Editing a minibinder against an Actinomycetes MazG domain

The surface covered by this binder was a mostly helical stretch of the putative catalytic core domain of an Actinomycetes MazG NTP pyrophosphohydrolase. It ran from a charged patch, past a tryptophan and several small residues bordered by glutamates, to a hydrophobic patch. All structures here were predicted, and every change in binding came from a computational assessment of them, not from measurement.

Target sequence: MTSDAARDLVAISAWLDAHNGTRDPEAITWARIAKVSEEHGEAVAAFIGATGQNPRKGVTHTLDDVVDELLDVAVTALGAVEHLRGNRGEALDLLAAKIARVADRTRHAPAVSPTAHPTAPTP

Starting binder, 72 residues: GIEDFREVLEAYEKEFANLSEFLGGRFPDFKAAARTQMALMQQAIDAGDKAAFRTAATELVKGFKDAGDALQ

Modelled complex:
Amino acid sequence: MTSDAARDLVAISAWLDAHNGTRDPEAITWARIAKVSEEHGEAVAAFIGATGQNPRKGVTHTLDDVVDELLDVAVTALGAVEHLRGNRGEALDLLAAKIARVADRTRHAPAVSPTAHPTAPTP
Amino acid sequence: GIEDFREVLEAYEKEFANLSEFLGGRFPDFKAAARTQMALMQQAIDAGDKAAFRTAATELVKGFKDAGDALQ
């Protein structure tokens, strides 16, 4: 992640905040968070299209489309973090710190048995 | 005001539509419950009732979580 990306995330979030201006602050914050759920649904739709799970439609998407929709989830979530932190450009540093904590926990996690799914570490 | 919460409802309706397509015929009780909660959220907007909106939305989100847990 670069300083250009951090600046762009702030610009996106600030533009949305300026657009939302006088709306109820709880509604603004909740809508920013709920948009992440919507973008997740788009990633699911792209995966359905890439795997041909709807036989009437067949293959309508690629795995690159799925990646693109997942990146939309990430951008939307990081924009919401910028909003919650006052658009101060903190989102990518917070993400980097979170990734480091998750990576450290996985390096110290016990081996998972062959019949069990690993428990994802969280802070 | 309560009308500003319409974007929240719209976002969850879009997620539900895509998730419902993914699930196919599976989880009919989840789908029925989700539709009920989204209808209650709309009714809460129409009535100007923020507390009713929060209650229905909380149940909707819990339903999404429970369905996701059941897929694992």
């Amino acid at each position: 992640m670069t300083s250009d990306a951090a600046r762009d995330l702030v610009a996106i979030s600030a533009w949305l905040d300026a657009h939302n201006g006088t709306r109820d602050p709880e509604a603004i914050t909740w809508a920013r968070i709920a948009k992440v759920s919507e973008e997740h649904g788009e990633a699911v739709a792209a995966f359905i299209g890439a795997t041909g799970q709807n036989p009437r439609k067949g293959v309508t998407h690629t795995l690159d489309d799925v990646v693109d929709e997942l990146l939309d989830v990430a951008v939307t979530a990081l924009g919401a973090v910028e909003h919650l932190r006052g658009n101060r450009g903190e989102a990518l540093d917070l993400l980097a710190a979170k990734i480091a904590r998750v990576a450290d926990r996985t390096r110290h996690a016990p081996a998972v048995s062959p019949t069990a799914h690993p428990t994802a570490p969280t802070p | 005001g309560i009308e500003d919460f319409r974007e929240v409802l719209e976002a969850y309706e879009k997620e539900f539509a895509n998730l419902s397509e993914f699930l196919g015929g599976r989880f009919p009780d989840f789908k029925a419950a989700a539709r009920t909660q989204m209808a209650l959220m709309q009714q809460a907007i129409d009535a100007g009732d923020k507390a009713a909106f929060r209650t229905a939305a909380t149940e909707l989100v819990k339903g999404f979580k429970d369905a996701g847990d059941a897929l694992q």

Helix 1 of the binder lay along this surface, with helix 3 beside target D24, E26 and W30. Each round edited the incumbent, meaning the best design up to that point.

Round 1 tried Y12→F/K14→S/E21→R, and predicted affinity was lower. Binder Y12 had hydrogen-bonded to target W30, and binder K14 had formed a salt bridge with target E38. The edits removed the groups responsible, but the variant could not be placed reliably, so the cause remained uncertain.

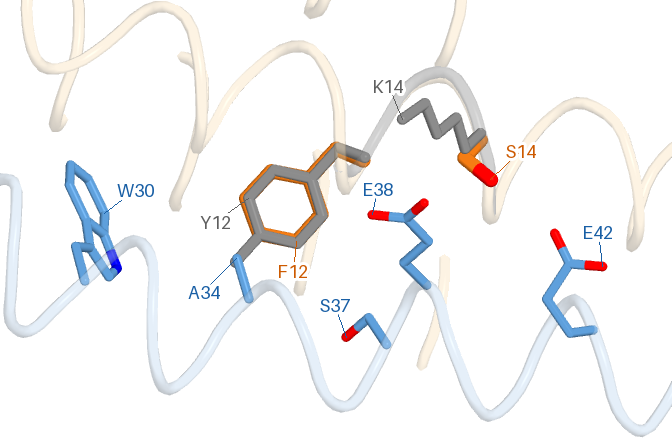
Y12→F/K14→S near target W30, A34, S37 and E38, with old side chains gray, new ones orange and target residues blue. Here and below, any dashes link polar atoms that lie close in one sampled model; some don't hold up in repeat predictions, and the text doesn't count them.

In round 2, V8→Y/E21→T/K50→T had a strongly negative predicted effect. Binder V8 had rested against target W30 and A31, while binder K50 had paired with target D24 and E26. Crowding by tyrosine or loss of the positive charge could have hurt, though there was no trustworthy complex to inspect.

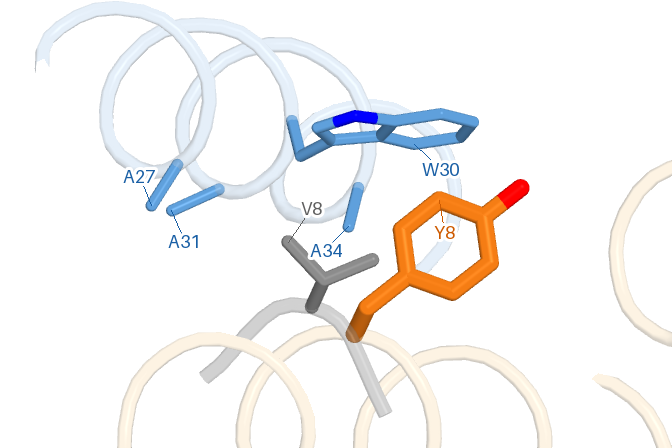
V8→Y beside target A27, W30, A31 and A34.

Round 3 made F5→I/E7→R/F53→I, and predicted affinity was much lower. Both binder phenylalanines had touched target W30, and arginine replaced the salt-bridge partner of target R23 with a like charge. Weaker packing and repulsion were both plausible, but the binding geometry was unresolved.

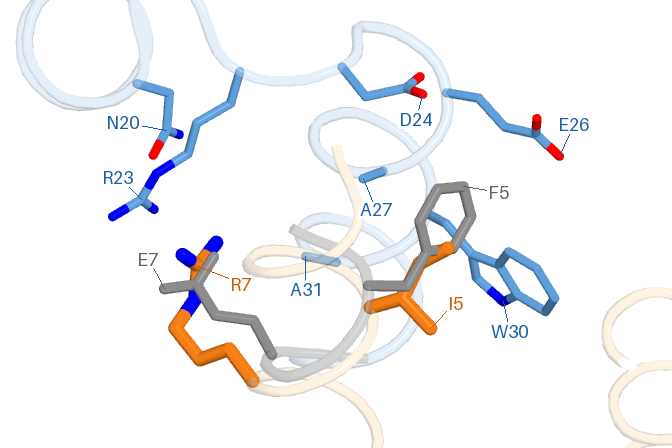
F5→I/E7→R laid onto the earlier design's pose, near target R23, D24, E26 and W30.

With D4→N/F22→W/F53→M in round 4, the predicted effect was strongly negative. The edits disturbed three places: binder D4 at target R23 and D24, binder F22 at target V44 and I48, and binder F53 at target W30. No convincing placement emerged, and no single edit could be blamed.

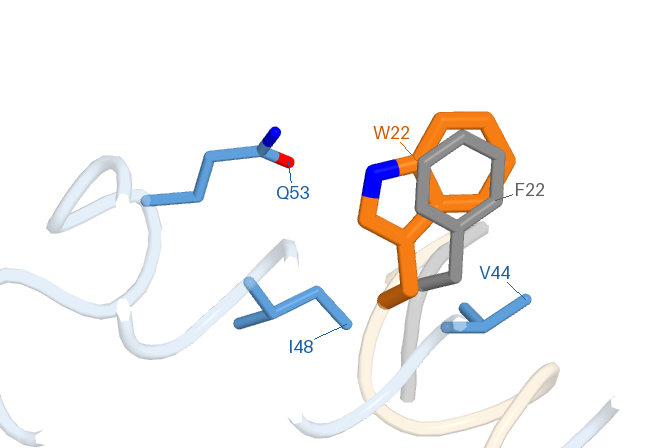
F22→W overlaid on the earlier design's pose, with target V44, I48 and Q53.

Round 5 tested E15→Y alone and gave higher predicted affinity. The glutamate, on helix 1, had touched and hydrogen-bonded to target S37. Tyrosine gave up that bond but lay across target S37, H40 and G41. Glycine leaves room on a helix surface for a flat ring, so the broader packing probably outweighed the lost bond. This variant became the incumbent.

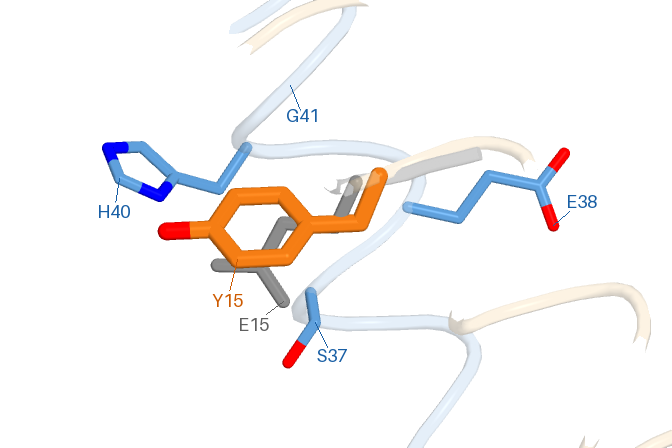
E15→Y with target S37, E38, H40 and G41.

The predicted effect of K50→N in round 6 was negative. In the incumbent, this helix 3 lysine formed a salt bridge with target D24, whereas asparagine made no lasting contact. The shorter, neutral side chain apparently lacked the reach and charge suited to this acidic patch.

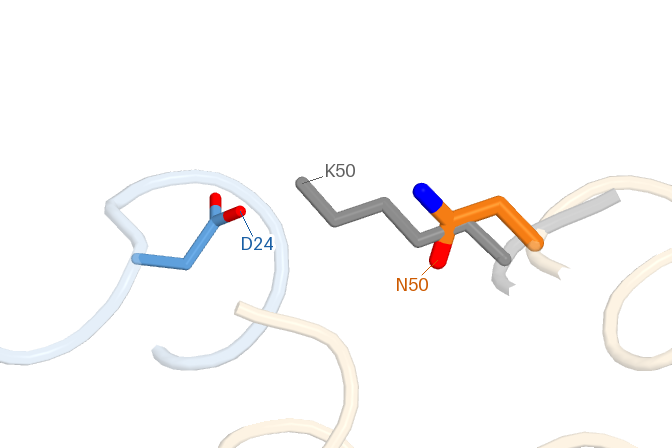
K50→N beside target D24.

Round 7, F5→L, left predicted affinity far lower. The ring, near the start of helix 1, had nestled among target D24, E26, A27 and W30, and with leucine the binder had no dependable placement. Since leucine is also hydrophobic, the site seemed to need the size or flat shape of phenylalanine.

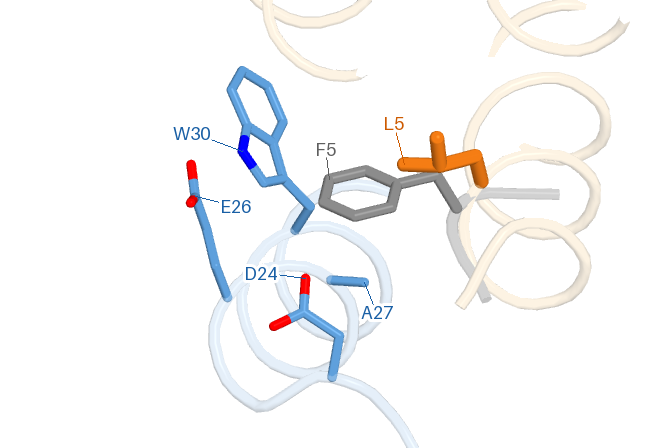
F5→L among target D24, E26, A27 and W30.

Round 8 combined D4→F/A11→S/Y12→N, with a large negative predicted effect. This removed the binder charge paired with target R23, added a hydroxyl beside target A34, and took away the ring lying against target A34 and S37. The resulting complex was too uncertain to show which mattered.

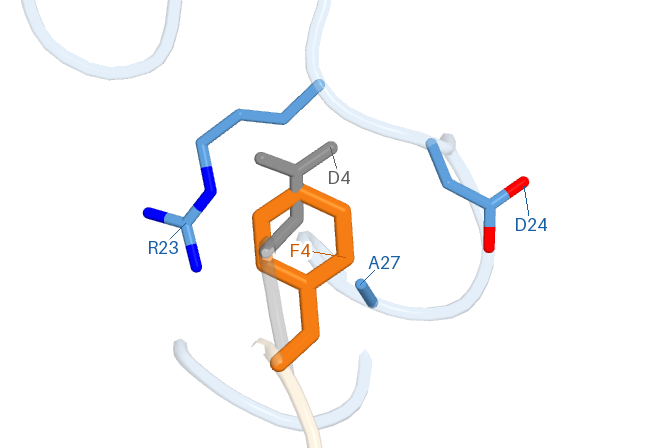
D4→F near target R23, D24 and A27.

After N18→G in round 9, predicted affinity was lower. The asparagine had hydrogen-bonded to target E42 and to the backbone of target G41, and glycine kept no consistent contact. Those losses were the likely cause, although glycine also tends to destabilize helices.

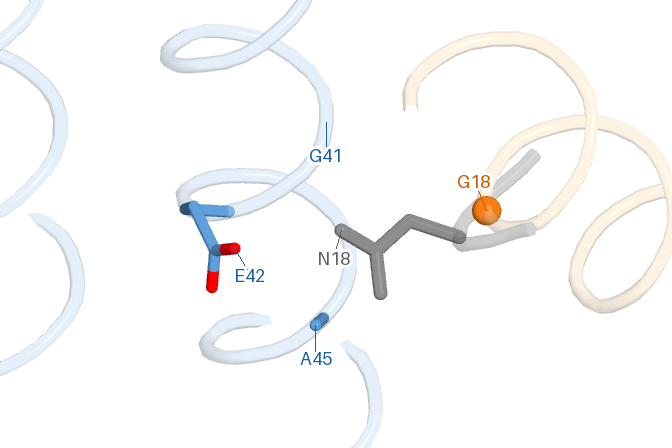
N18→G opposite target G41, E42 and A45.

Round 10 tried D4→Y, and the predicted effect was negative. Tyrosine hydrogen-bonded to target N20 and touched target R23, A27 and I28. However, the aspartate's bond to the target D24 backbone disappeared, as did the salt bridges from binder D4 and E7 to target R23. The new contacts apparently could not replace that charged network.

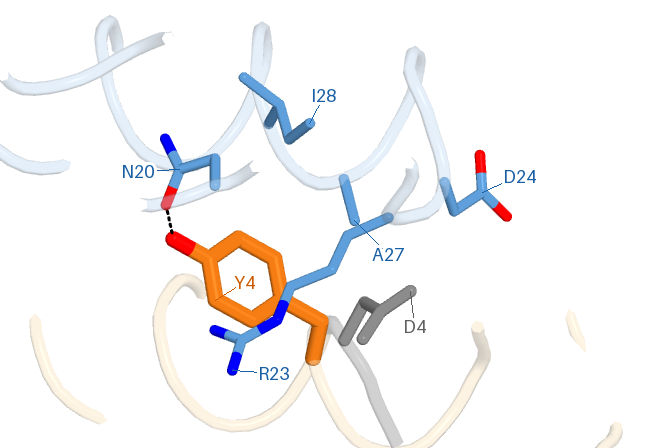
D4→Y with target N20, R23, D24, A27 and I28.

For F5→L/Y12→H/E21→D in round 11, predicted affinity was much lower. No reliable binding mode was found. Aspartate shortened the binder side chain paired with target K57, and histidine changed the ring beside target W30, but F5→L had caused a large drop alone and may have sufficed here.

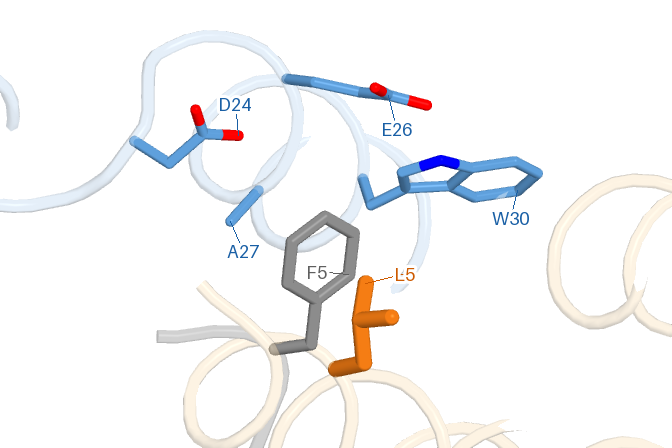
F5→L facing target D24, E26, A27 and W30.

Round 12 made A11→S by itself, and the predicted effect was positive. Serine kept alanine's contact with target A34 and added a hydrogen bond to target E38, while binder E21 settled against target I48. A small hydroxyl probably suited the neighboring carboxylate without crowding it. The edit joined the incumbent, and its result suggested that the other edits had driven the loss in round 8.

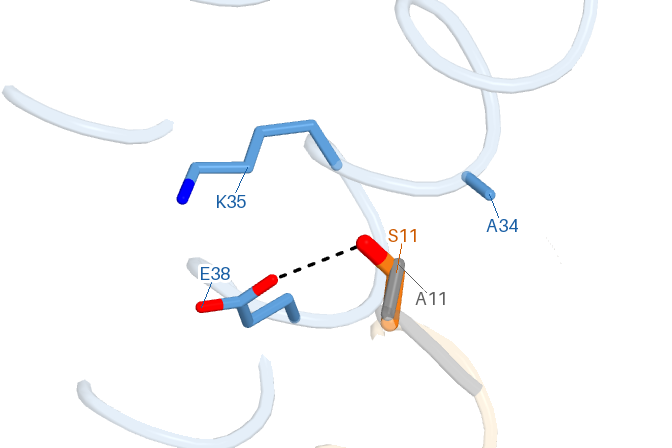
A11→S next to target A34, K35 and E38.

Y12→W, in round 13, gave far lower predicted affinity. The new tryptophan touched target W30 and A34 and hydrogen-bonded to target S37 instead of W30, while binder F53 lost contact with target W30. The larger ring may have upset how helices 1 and 3 fitted around that residue.

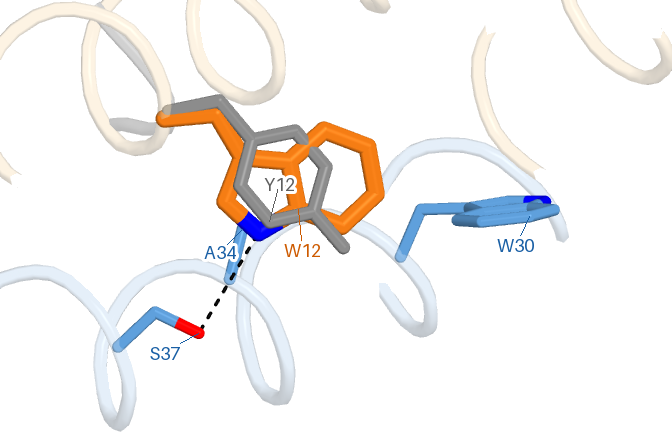
Y12→W beside target W30, A34 and S37.

Round 14 brought F22→Y/R54→K/G68→L, and predicted affinity was higher. Binder Y22 still lay against target V44 and I48, but also reached target F47 and made a backbone hydrogen bond with target Q53. On helix 3, K54 preserved the salt bridge to target E26 and leaned on target E26 and W30, while L68 only grazed target H40.

Elsewhere, binder Y15 gained a hydrogen bond to target H40, and binder K50 a salt bridge to target E26. Binder Y12 and N18 lost their hydrogen bonds to target W30 and E42, respectively. Fuller packing at both ends of the site could explain the gain, but no edit was tested alone. All three were carried forward.

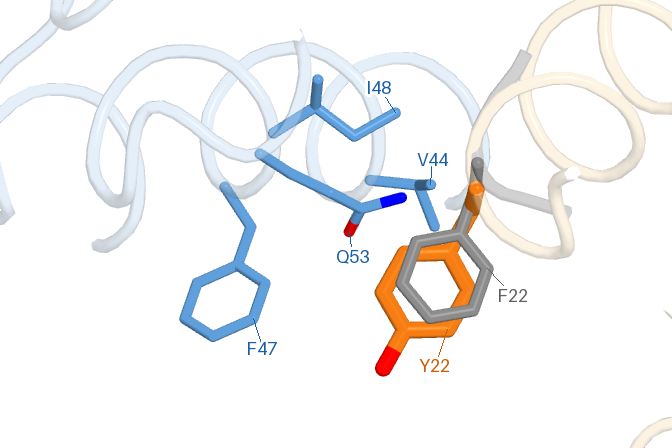
F22→Y with target V44, F47, I48 and Q53.

In round 15, the predicted effect of S11→M/Y12→F/N18→H was negative. Each new side chain touched more of the target, with methionine adding A31 and K35, phenylalanine W30, and histidine V44 and A45. Yet the hydrogen bonds to target E38 and the G41 backbone were gone, and they may have been worth more than the added packing.

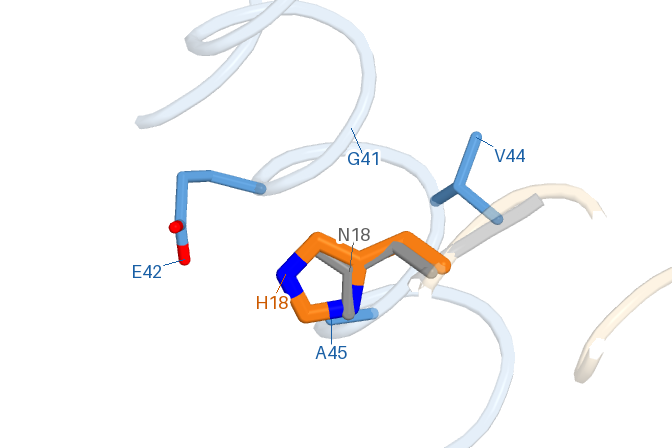
N18→H near target G41, E42, V44 and A45.

Round 16 tried F27→H, leaving predicted affinity about the same. Neither ring at this binder loop position engaged the target consistently, and the incumbent stayed.

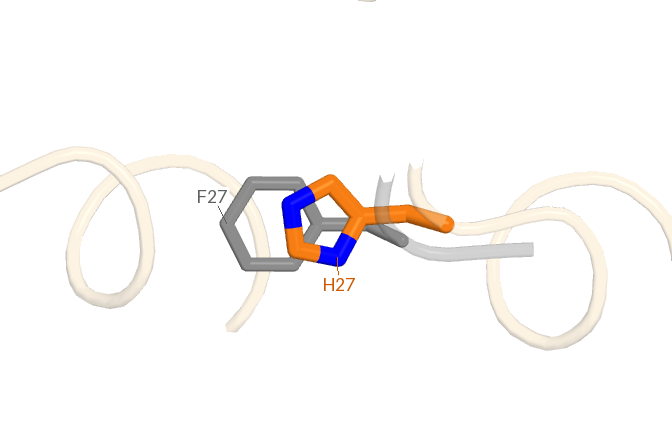
F27→H, with no target residue close enough to draw.

The predicted effect of A70→S in round 17 was roughly neutral. This position, late in helix 3, made no persistent target contact with or without the hydroxyl, and the edit was not kept.

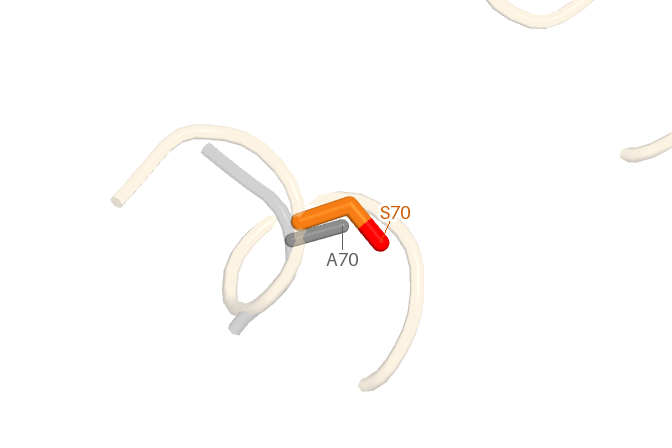
A70→S, with no target residue in range.

With G25→D in round 18, predicted affinity was essentially unchanged. Like the glycine in this binder loop, the aspartate found no stable partner on the target, and the incumbent remained.

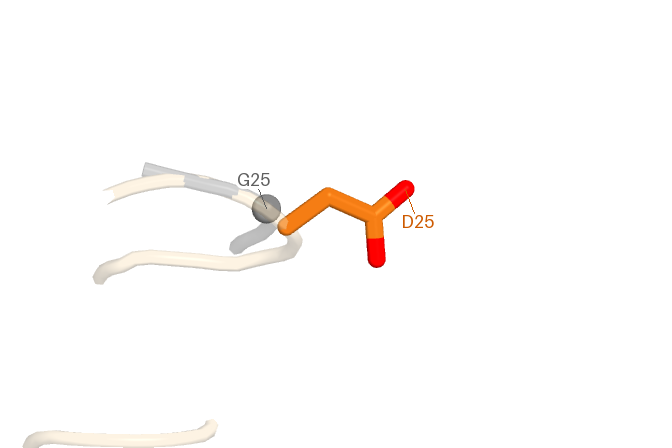
G25→D, with no target residue nearby to show.

Round 19 tested A57→W, and the predicted effect was strongly negative. Both residues touched target W30 from helix 3, but contacts shifted along helix 1. Binder Y12 and N18 gained hydrogen bonds, while binder S11, E21 and Y22 lost packing against target E38, I48 and F47, respectively. The bulky ring may have acted as a wedge that tilted the binder.

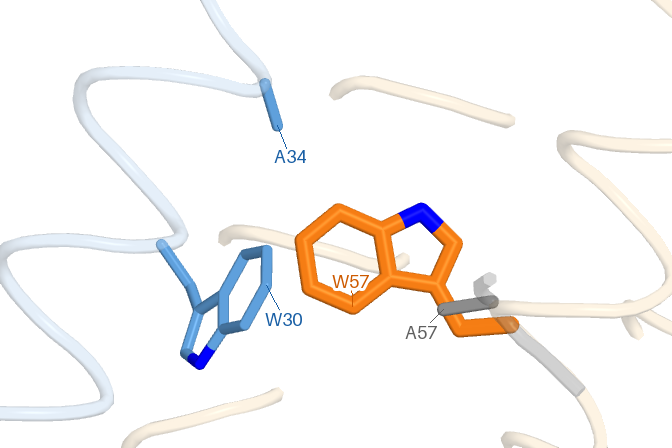
A57→W beside target W30 and A34.

The best design overall was the incumbent from round 14, carrying A11→S/E15→Y/F22→Y/R54→K/G68→L. Its predicted affinity was far higher than that of the starting binder, and its interface was modelled with confidence.

Final sequence: GIEDFREVLESYEKYFANLSEYLGGRFPDFKAAARTQMALMQQAIDAGDKAAFKTAATELVKGFKDALDALQ

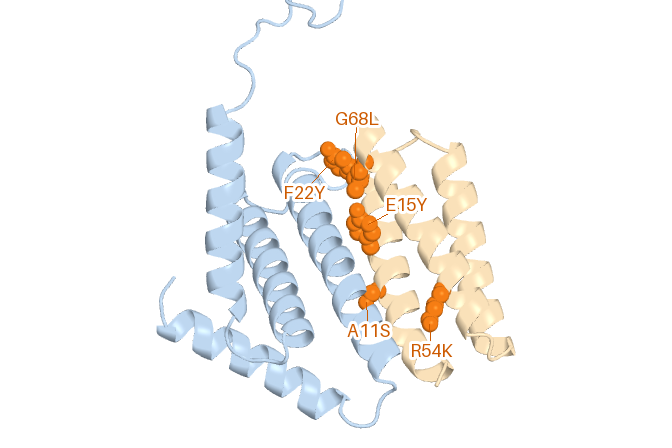
The whole final complex, with the target pale blue, the binder pale orange and side chains that differ from the start as orange spheres.

Taken together, the predictions favored complementary charges at one end of this site: acidic binder residues at 4 and 7 near target R23, and basic ones at 50 and 54 near target D24 and E26. Around target W30, they favored phenylalanine at binder position 5, tyrosine at 12 and compact residues at 8 and 57. The evidence for positions 7, 8 and 54 came only from combined edits.

Along the middle, they favored serine at binder position 11 to bond with target E38, tyrosine at 15 to cover target H40 and G41, and asparagine at 18 to reach the target backbone. The best design also paired binder K14 with target E38 and set binder Y22 against target V44, F47 and I48, though neither contribution was isolated. The changes to avoid, by these predictions, were leucine at binder position 5, tryptophan at 12 or 57, and stripping away the polar contacts at 4, 18 or 50.